Biochemist: What is the target, and where does the binder sit on it?

Structural biologist: It is an ArsR family transcriptional regulator from Clostridia. The binder, a nanobody, is modelled against a site made of a helical face, a strand and a loop. Every structure here is computed rather than measured, as is every outcome, which comes from comparing predicted interfaces.

Biochemist: Here are the sequences, numbered sequentially rather than by an antibody scheme.

Target: MDKKELIAKYKERPITGGVFRITNTKNGKYLLGSGIDMKGSKNLFDFSVSTNSCFHLKLKKDWDLYGAKAFEFDVLDEIEKEPDQETKSFAEDLKILEQMWRERLGGDEY

Starting nanobody: QVQLVESGGGLVQVGGSLRLSCVVSGSIHRILLWGWYRQAPGKRREMVADILSTYSINYAGSVKGRFTISRDNAKKTSYLQMNNVKPEDTGVYYCRLVVRDDYWGQGTQVTVSS

The predicted pose of the binder on its target:
């Protein structure tokens, strides 16, 4: 396999998106989200905590009240994007999956 | 179009077993959720079990340990294995499929007798 074939395979490798939950450990409320790149979503959350920059506007009041370290990030589900699927279509699948998780969880969502 | 056909319902004695099947026909994209719901007379439709595209499974507390959901993508079929059935399990059981749109079957009657 030559270098051009290896690069083409690398560019075609699966993108992993999913559904995540951010839980306020002080009151049990949570925020559901989805992202087309779960690694990116986790990195953004970790960066938000490390810089004390609120991750999401819906969390702002409680972020200021309880601090960034009160919040935890969980991956609830992950799916790989199909190679021939457009990113917009993949994001739509993830929003549907997010709603399926919302139905499962119930409770006190932000 | 996509159609769901449930089968395997009928009469079963308390403590017995029954296996429901749901077959999908038509051309479908990624199945995001495959589920089973039931409705008893005078009650709201309730979730019994569902299985996501990642094979993550959820059960209603009332059936946990007794029922098992599975899916066979090659056969385009979901199964609900019902063991140790109780009178409270009586109702119409519906198959649910989510891809882009939300699809439901017509239902299959399960009656549990003593």

The first round mutates the nanobody with L32R, D50M and T54S. What happens?

Structural biologist: It ranks lower than the starting design, which stays the running best. Originally, L32 rests against target D93 and I96, D50 forms a salt bridge with target R104, and T54 hydrogen-bonds to target D77. The variant has no reliable placement. Methionine cannot replace that charge pairing, but any of the three mutations could be responsible.

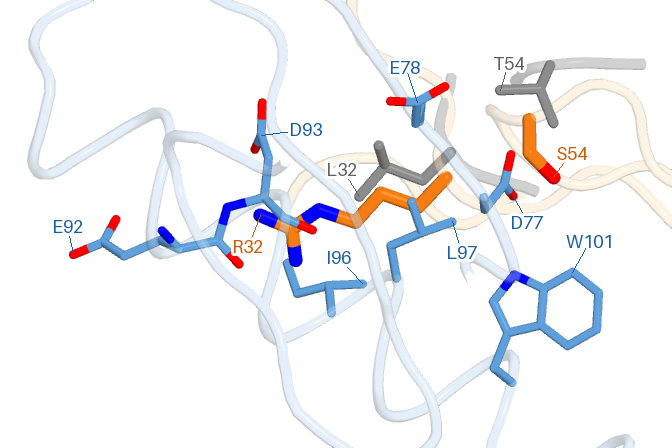
L32R and T54S laid onto the earlier pose near target D77, D93 and I96, with old side chains gray, new ones orange and target residues blue. Dashes in these pictures mark polar contacts in a single prediction; a bond that most other predictions lack is treated as absent in the text.

Biochemist: What about R30K with I57W?

Structural biologist: The pair comes out behind in the prediction. R30, in CDR1, forms salt bridges with target E82 and D93 and hydrogen bonds with Q85 and the E80 backbone, while I57 only grazes target R104. The new contacts are uncertain. Lysine keeps the charge but may not span so many partners, though the bulky tryptophan could also be to blame.

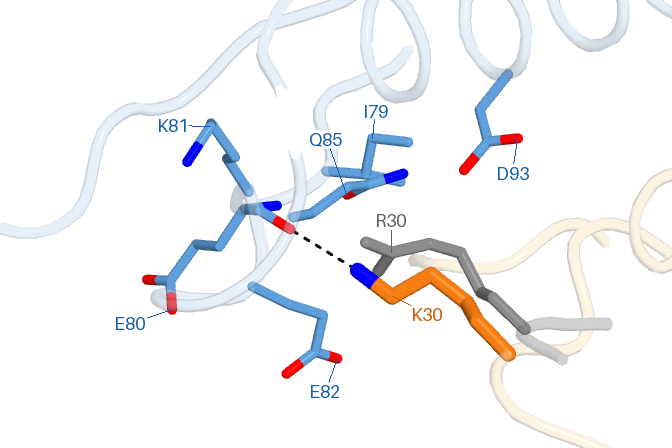
R30K beside target E80, E82, Q85 and D93.

Biochemist: How do S53I, T54H and R100H fare?

Structural biologist: They rank about level with the running best and are not kept. I53 packs against target I79, which serine hardly reached, and H54 retains the bond to target D77 while adding one to the E78 backbone. In CDR3, R100's salt bridge with target D93 and bond to S89 give way to a histidine that hydrogen-bonds to D93 and touches E92. Binder S56 also loses a bond to target R104, so gains and losses may cancel.

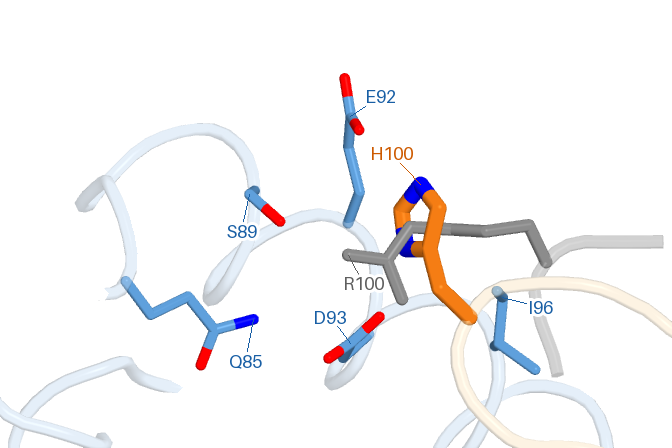
R100H near target S89, E92 and D93.

Biochemist: And L32P alone?

Structural biologist: It is computed to be unfavorable. Leucine lies against target D93 and I96, whereas the proline variant cannot be placed with confidence. Proline has less reach and restricts the backbone, so it may give up that packing or distort CDR1.

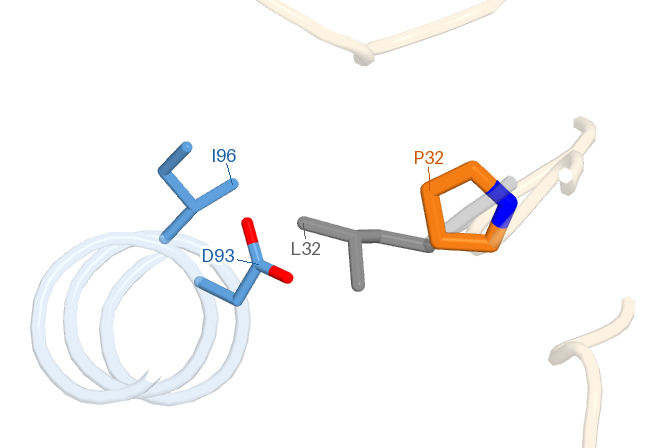
L32P laid onto the earlier pose, beside target D93 and I96.

Biochemist: The next round combines L32I, S56H and N58S. What is the result?

Structural biologist: The ranking is essentially unchanged, so the starting design stays. I32 keeps leucine's partners and adds target L97. H56 trades serine's side-chain bond to target R104 for one to D77 and packing against W101, while S58 leans on target R104 as asparagine did. The added contacts don't explain the tie.

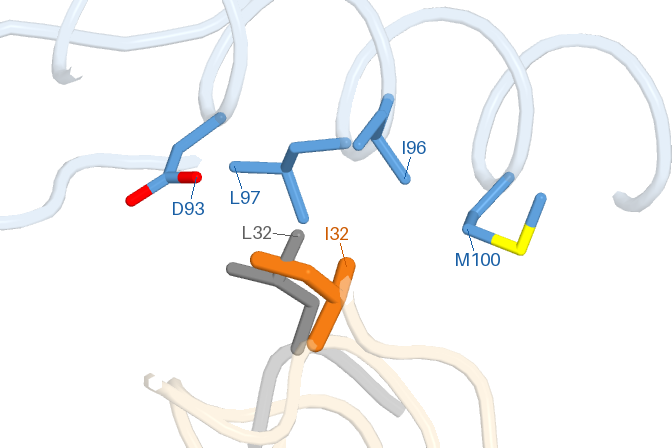
L32I among target D93, I96, L97 and M100.

Biochemist: What does T54N do?

Structural biologist: It ranks lower. Threonine both touches and hydrogen-bonds to target D77, and with asparagine no dependable pose emerges. Asparagine can donate hydrogen bonds too, so the cause is unclear, though its different shape may matter.

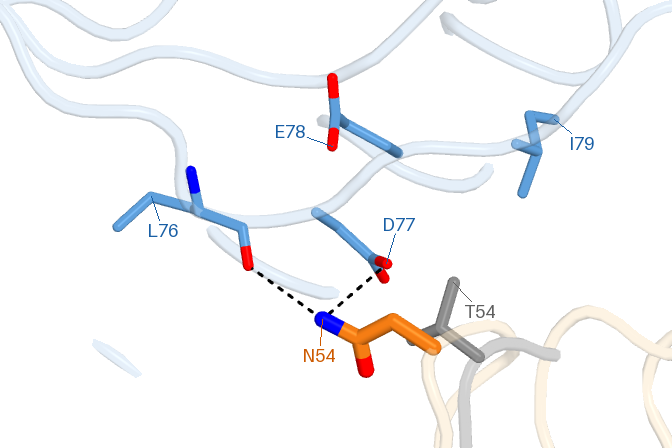
T54N beside target strand residues L76 to I79.

Biochemist: And V98F with R100T, in CDR3?

Structural biologist: That variant comes out behind in the prediction. Binder V98 sits against target M100, and binder R100 engages target S89 and D93. The new arrangement is unresolved. Phenylalanine might crowd the methionine, and threonine lacks arginine's reach and charge, but this round cannot separate those effects.

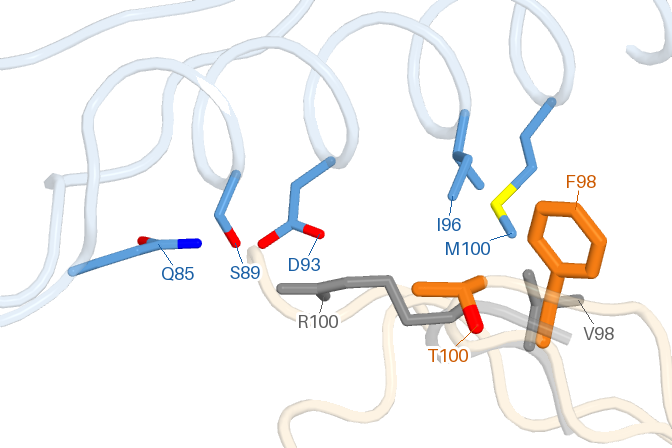
V98F and R100T near target S89, D93, I96 and M100.

Biochemist: How does S56Q compare?

Structural biologist: It is computed to be unfavorable. Serine hydrogen-bonds to target R104 through both backbone and side chain, while the glutamine variant has no trustworthy pose. Size alone seems an unlikely reason, since histidine fits here in another combination. Glutamine may put its polar end in an unsuitable spot.

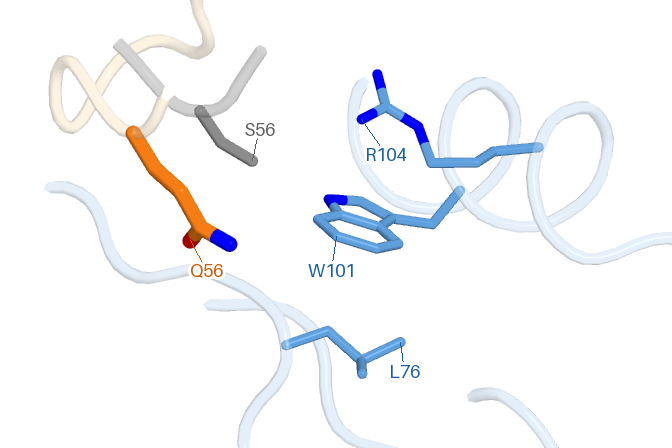
S56Q next to target L76, W101 and R104.

Biochemist: What happens with R30G?

Structural biologist: The design ranks lower. Glycine removes the side chain that lies on target I79 and pairs with acidic E82 and D93, and the modelled complex becomes uncertain. As a lone mutation, it suggests that this arginine helps anchor the nanobody.

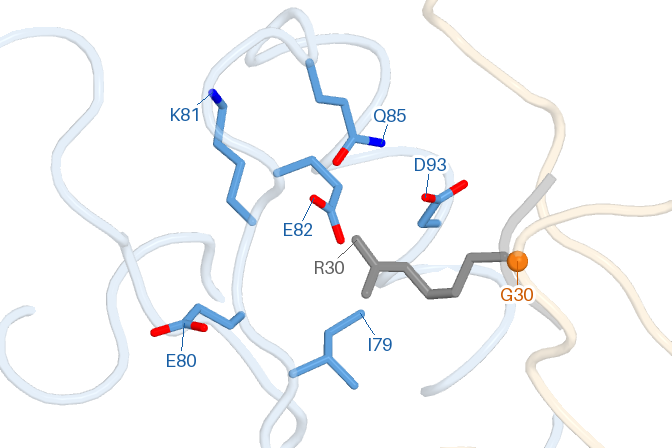
R30G facing target I79, E82, Q85 and D93.

Biochemist: And R30G together with L52W and S56D?

Structural biologist: This set comes out behind in the prediction, with no convincing placement. L52 normally nestles against target W101 and R104, and S56 bonds to that same arginine. Tryptophan could be too large, and aspartate could repel target D77, but R30G is unfavorable alone, so neither can be judged.

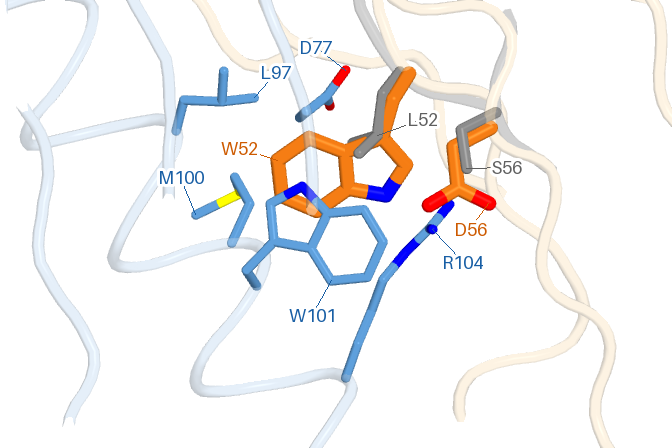
L52W and S56D laid onto the earlier pose near target D77, W101 and R104.

Biochemist: What about L32I by itself?

Structural biologist: It comes out ahead in the prediction and becomes the running best. Isoleucine keeps contact with target D93 and I96 and reaches L97. Binder L52 also gains target L97 and M100, although R30 loses its salt bridge to target E82. The differently branched side chain probably fits this nonpolar helical patch better, a benefit that S56H and N58S together apparently offset in the earlier round.

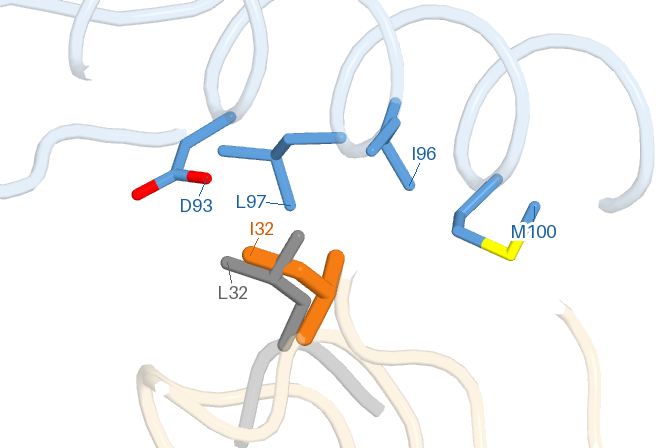
L32I against target D93, I96, L97 and M100.

Biochemist: On that background, how does R30Y do?

Structural biologist: It ranks lower. Arginine still contacts target I79, the E80 backbone, Q85 and D93, while tyrosine's contacts cannot be assigned reliably. A neutral ring cannot form the D93 salt bridge, so bulk seems no substitute for arginine's charged, branching tip.

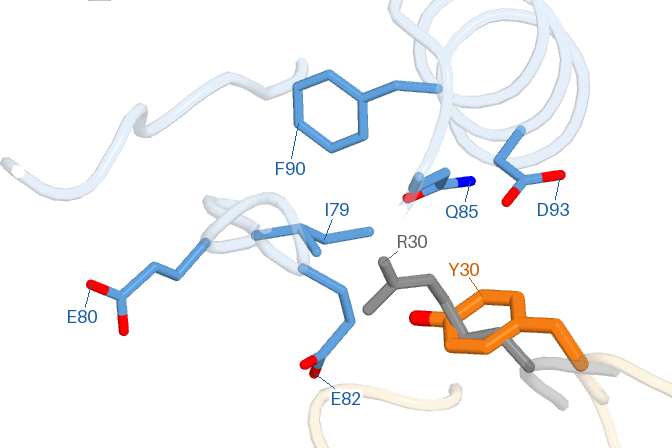
R30Y near target I79, E80, Q85 and D93.

Biochemist: What comes of T54P with S56N?

Structural biologist: The pair is computed to be favorable, and both are carried forward. Proline gives up threonine's bond to target D77 and only brushes the strand. N56 now bonds to D77 and packs against target W101, keeping its backbone bond to R104. Binder R100 gains a bond to the target S89 backbone, while I32 loses contact with target D93. Asparagine may take over the polar role as proline stiffens CDR2, but neither mutation is tested alone.

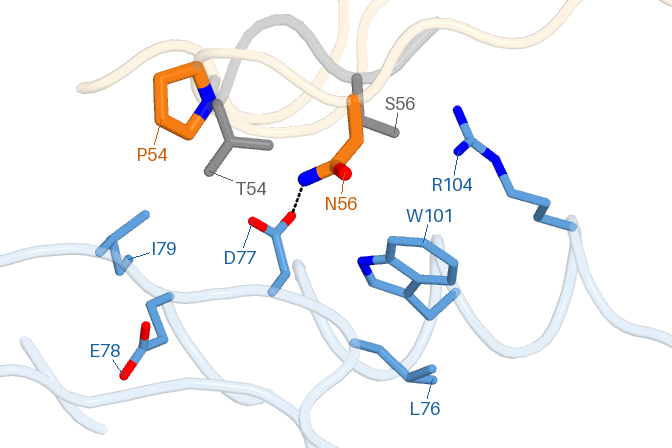
T54P and S56N beside target D77, I79, W101 and R104.

Biochemist: And L52I?

Structural biologist: It ranks higher and joins the running best. Isoleucine keeps leucine's packing against target M100, W101 and R104 but drops L97, and binder R100 loses its contact with target I96. These changes don't explain the gain, though branching nearer the backbone may suit the local shape.

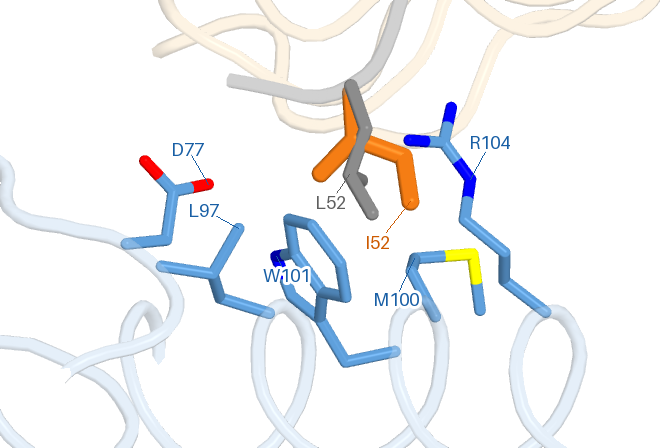
L52I among target L97, M100, W101 and R104.

Biochemist: How does the round with L33G, I57V and N58Q turn out?

Structural biologist: It comes out far behind in the prediction. Glycine loses L33's packing against target M100, whereas V57 and Q58 meet target R104 much as their predecessors do. Binder R30 also loses its links to target Q85 and D93, despite some new packing elsewhere. Removing the leucine plausibly unsettles CDR1, although that mutation is not isolated.

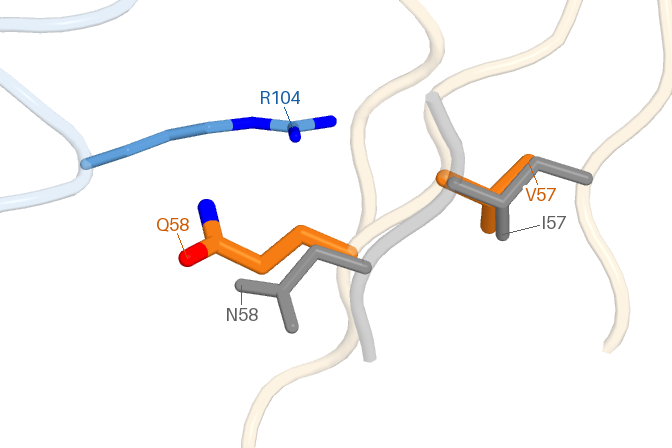
I57V and N58Q alongside target R104.

Biochemist: What about N58Y with R100Y?

Structural biologist: Together they are computed to be strongly unfavorable. In the running best, N58 lies against target R104, and binder R100 bonds to target S89 and pairs with E92 and D93. The variant gives no credible pose. Losing a positive charge beside those acids is a likely cost, and the ring at position 58 may add to it.

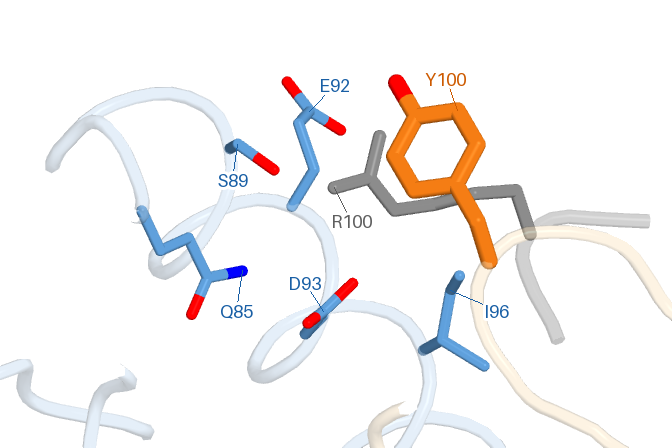
R100Y near target S89, E92, D93 and I96.

Biochemist: And S53G, Y55V and D101G?

Structural biologist: They rank higher, and all three are kept. Position 53 still only skims the target, V55 just reaches target D77 where tyrosine had no stable contact, and binder position 101 has no steady partner either way. Elsewhere, I32 regains target D93 and P54 settles against target I79. The benefit may be indirect, through loop adjustment or less negative charge near an acidic site, and no single mutation can take the credit.

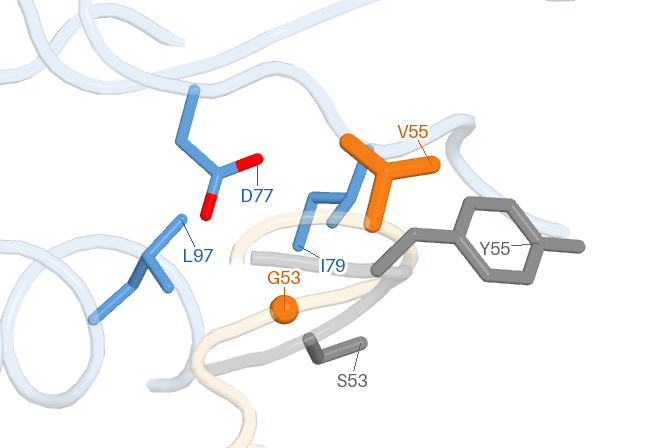
S53G and Y55V near target D77, I79 and L97.

Biochemist: Which design is the best overall?

Structural biologist: The one carrying L32I, L52I, S53G, T54P, Y55V, S56N and D101G. It ranks far higher than the start and has a confidently predicted interface, though whether it really binds is unknown.

Final nanobody: QVQLVESGGGLVQVGGSLRLSCVVSGSIHRIILWGWYRQAPGKRREMVADIIGPVNINYAGSVKGRFTISRDNAKKTSYLQMNNVKPEDTGVYYCRLVVRGDYWGQGTQVTVSS

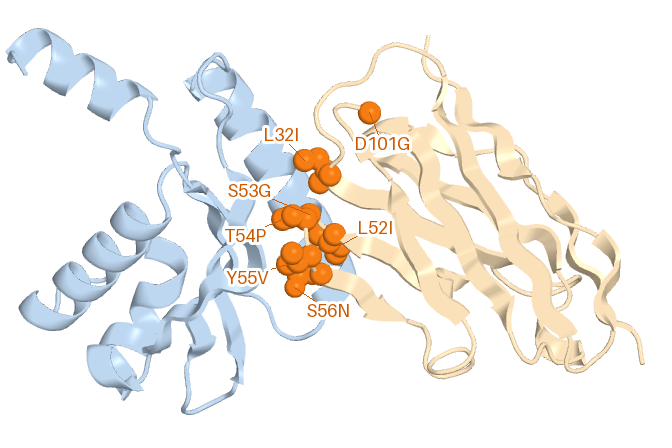
The whole final complex, with the target pale blue, the binder pale orange and side chains that differ from the start as orange spheres.

Biochemist: So what does this target want from a binder?

Structural biologist: The predictions favor aliphatic side chains on the target's nonpolar patch of I96, L97, M100 and W101. The binder supplies I32, L33, I52 and V98, and isoleucine outranks leucine at both 32 and 52 as a single mutation.

Around that patch, they favor complementary charges. Binder R30 and R100 converge on target D93, with the evidence clearest for R30, which is mutated alone. Binder D50 pairs with target R104 and binder R96 with target E103, though neither pairing is tested separately. In CDR2, the favored combination puts proline at 54 against target I79 and asparagine at 56 between target D77, W101 and R104, with binder N58 also resting on that arginine.

They argue against replacing R30, and against proline at 32, asparagine at 54 or glutamine at 56. Less certainly, since those mutations come in groups, they discourage stripping the side chain from 33 or putting threonine or tyrosine at binder position 100. Overall, they favor refining the shape of the nonpolar contacts while keeping the arginines that face the target's acids.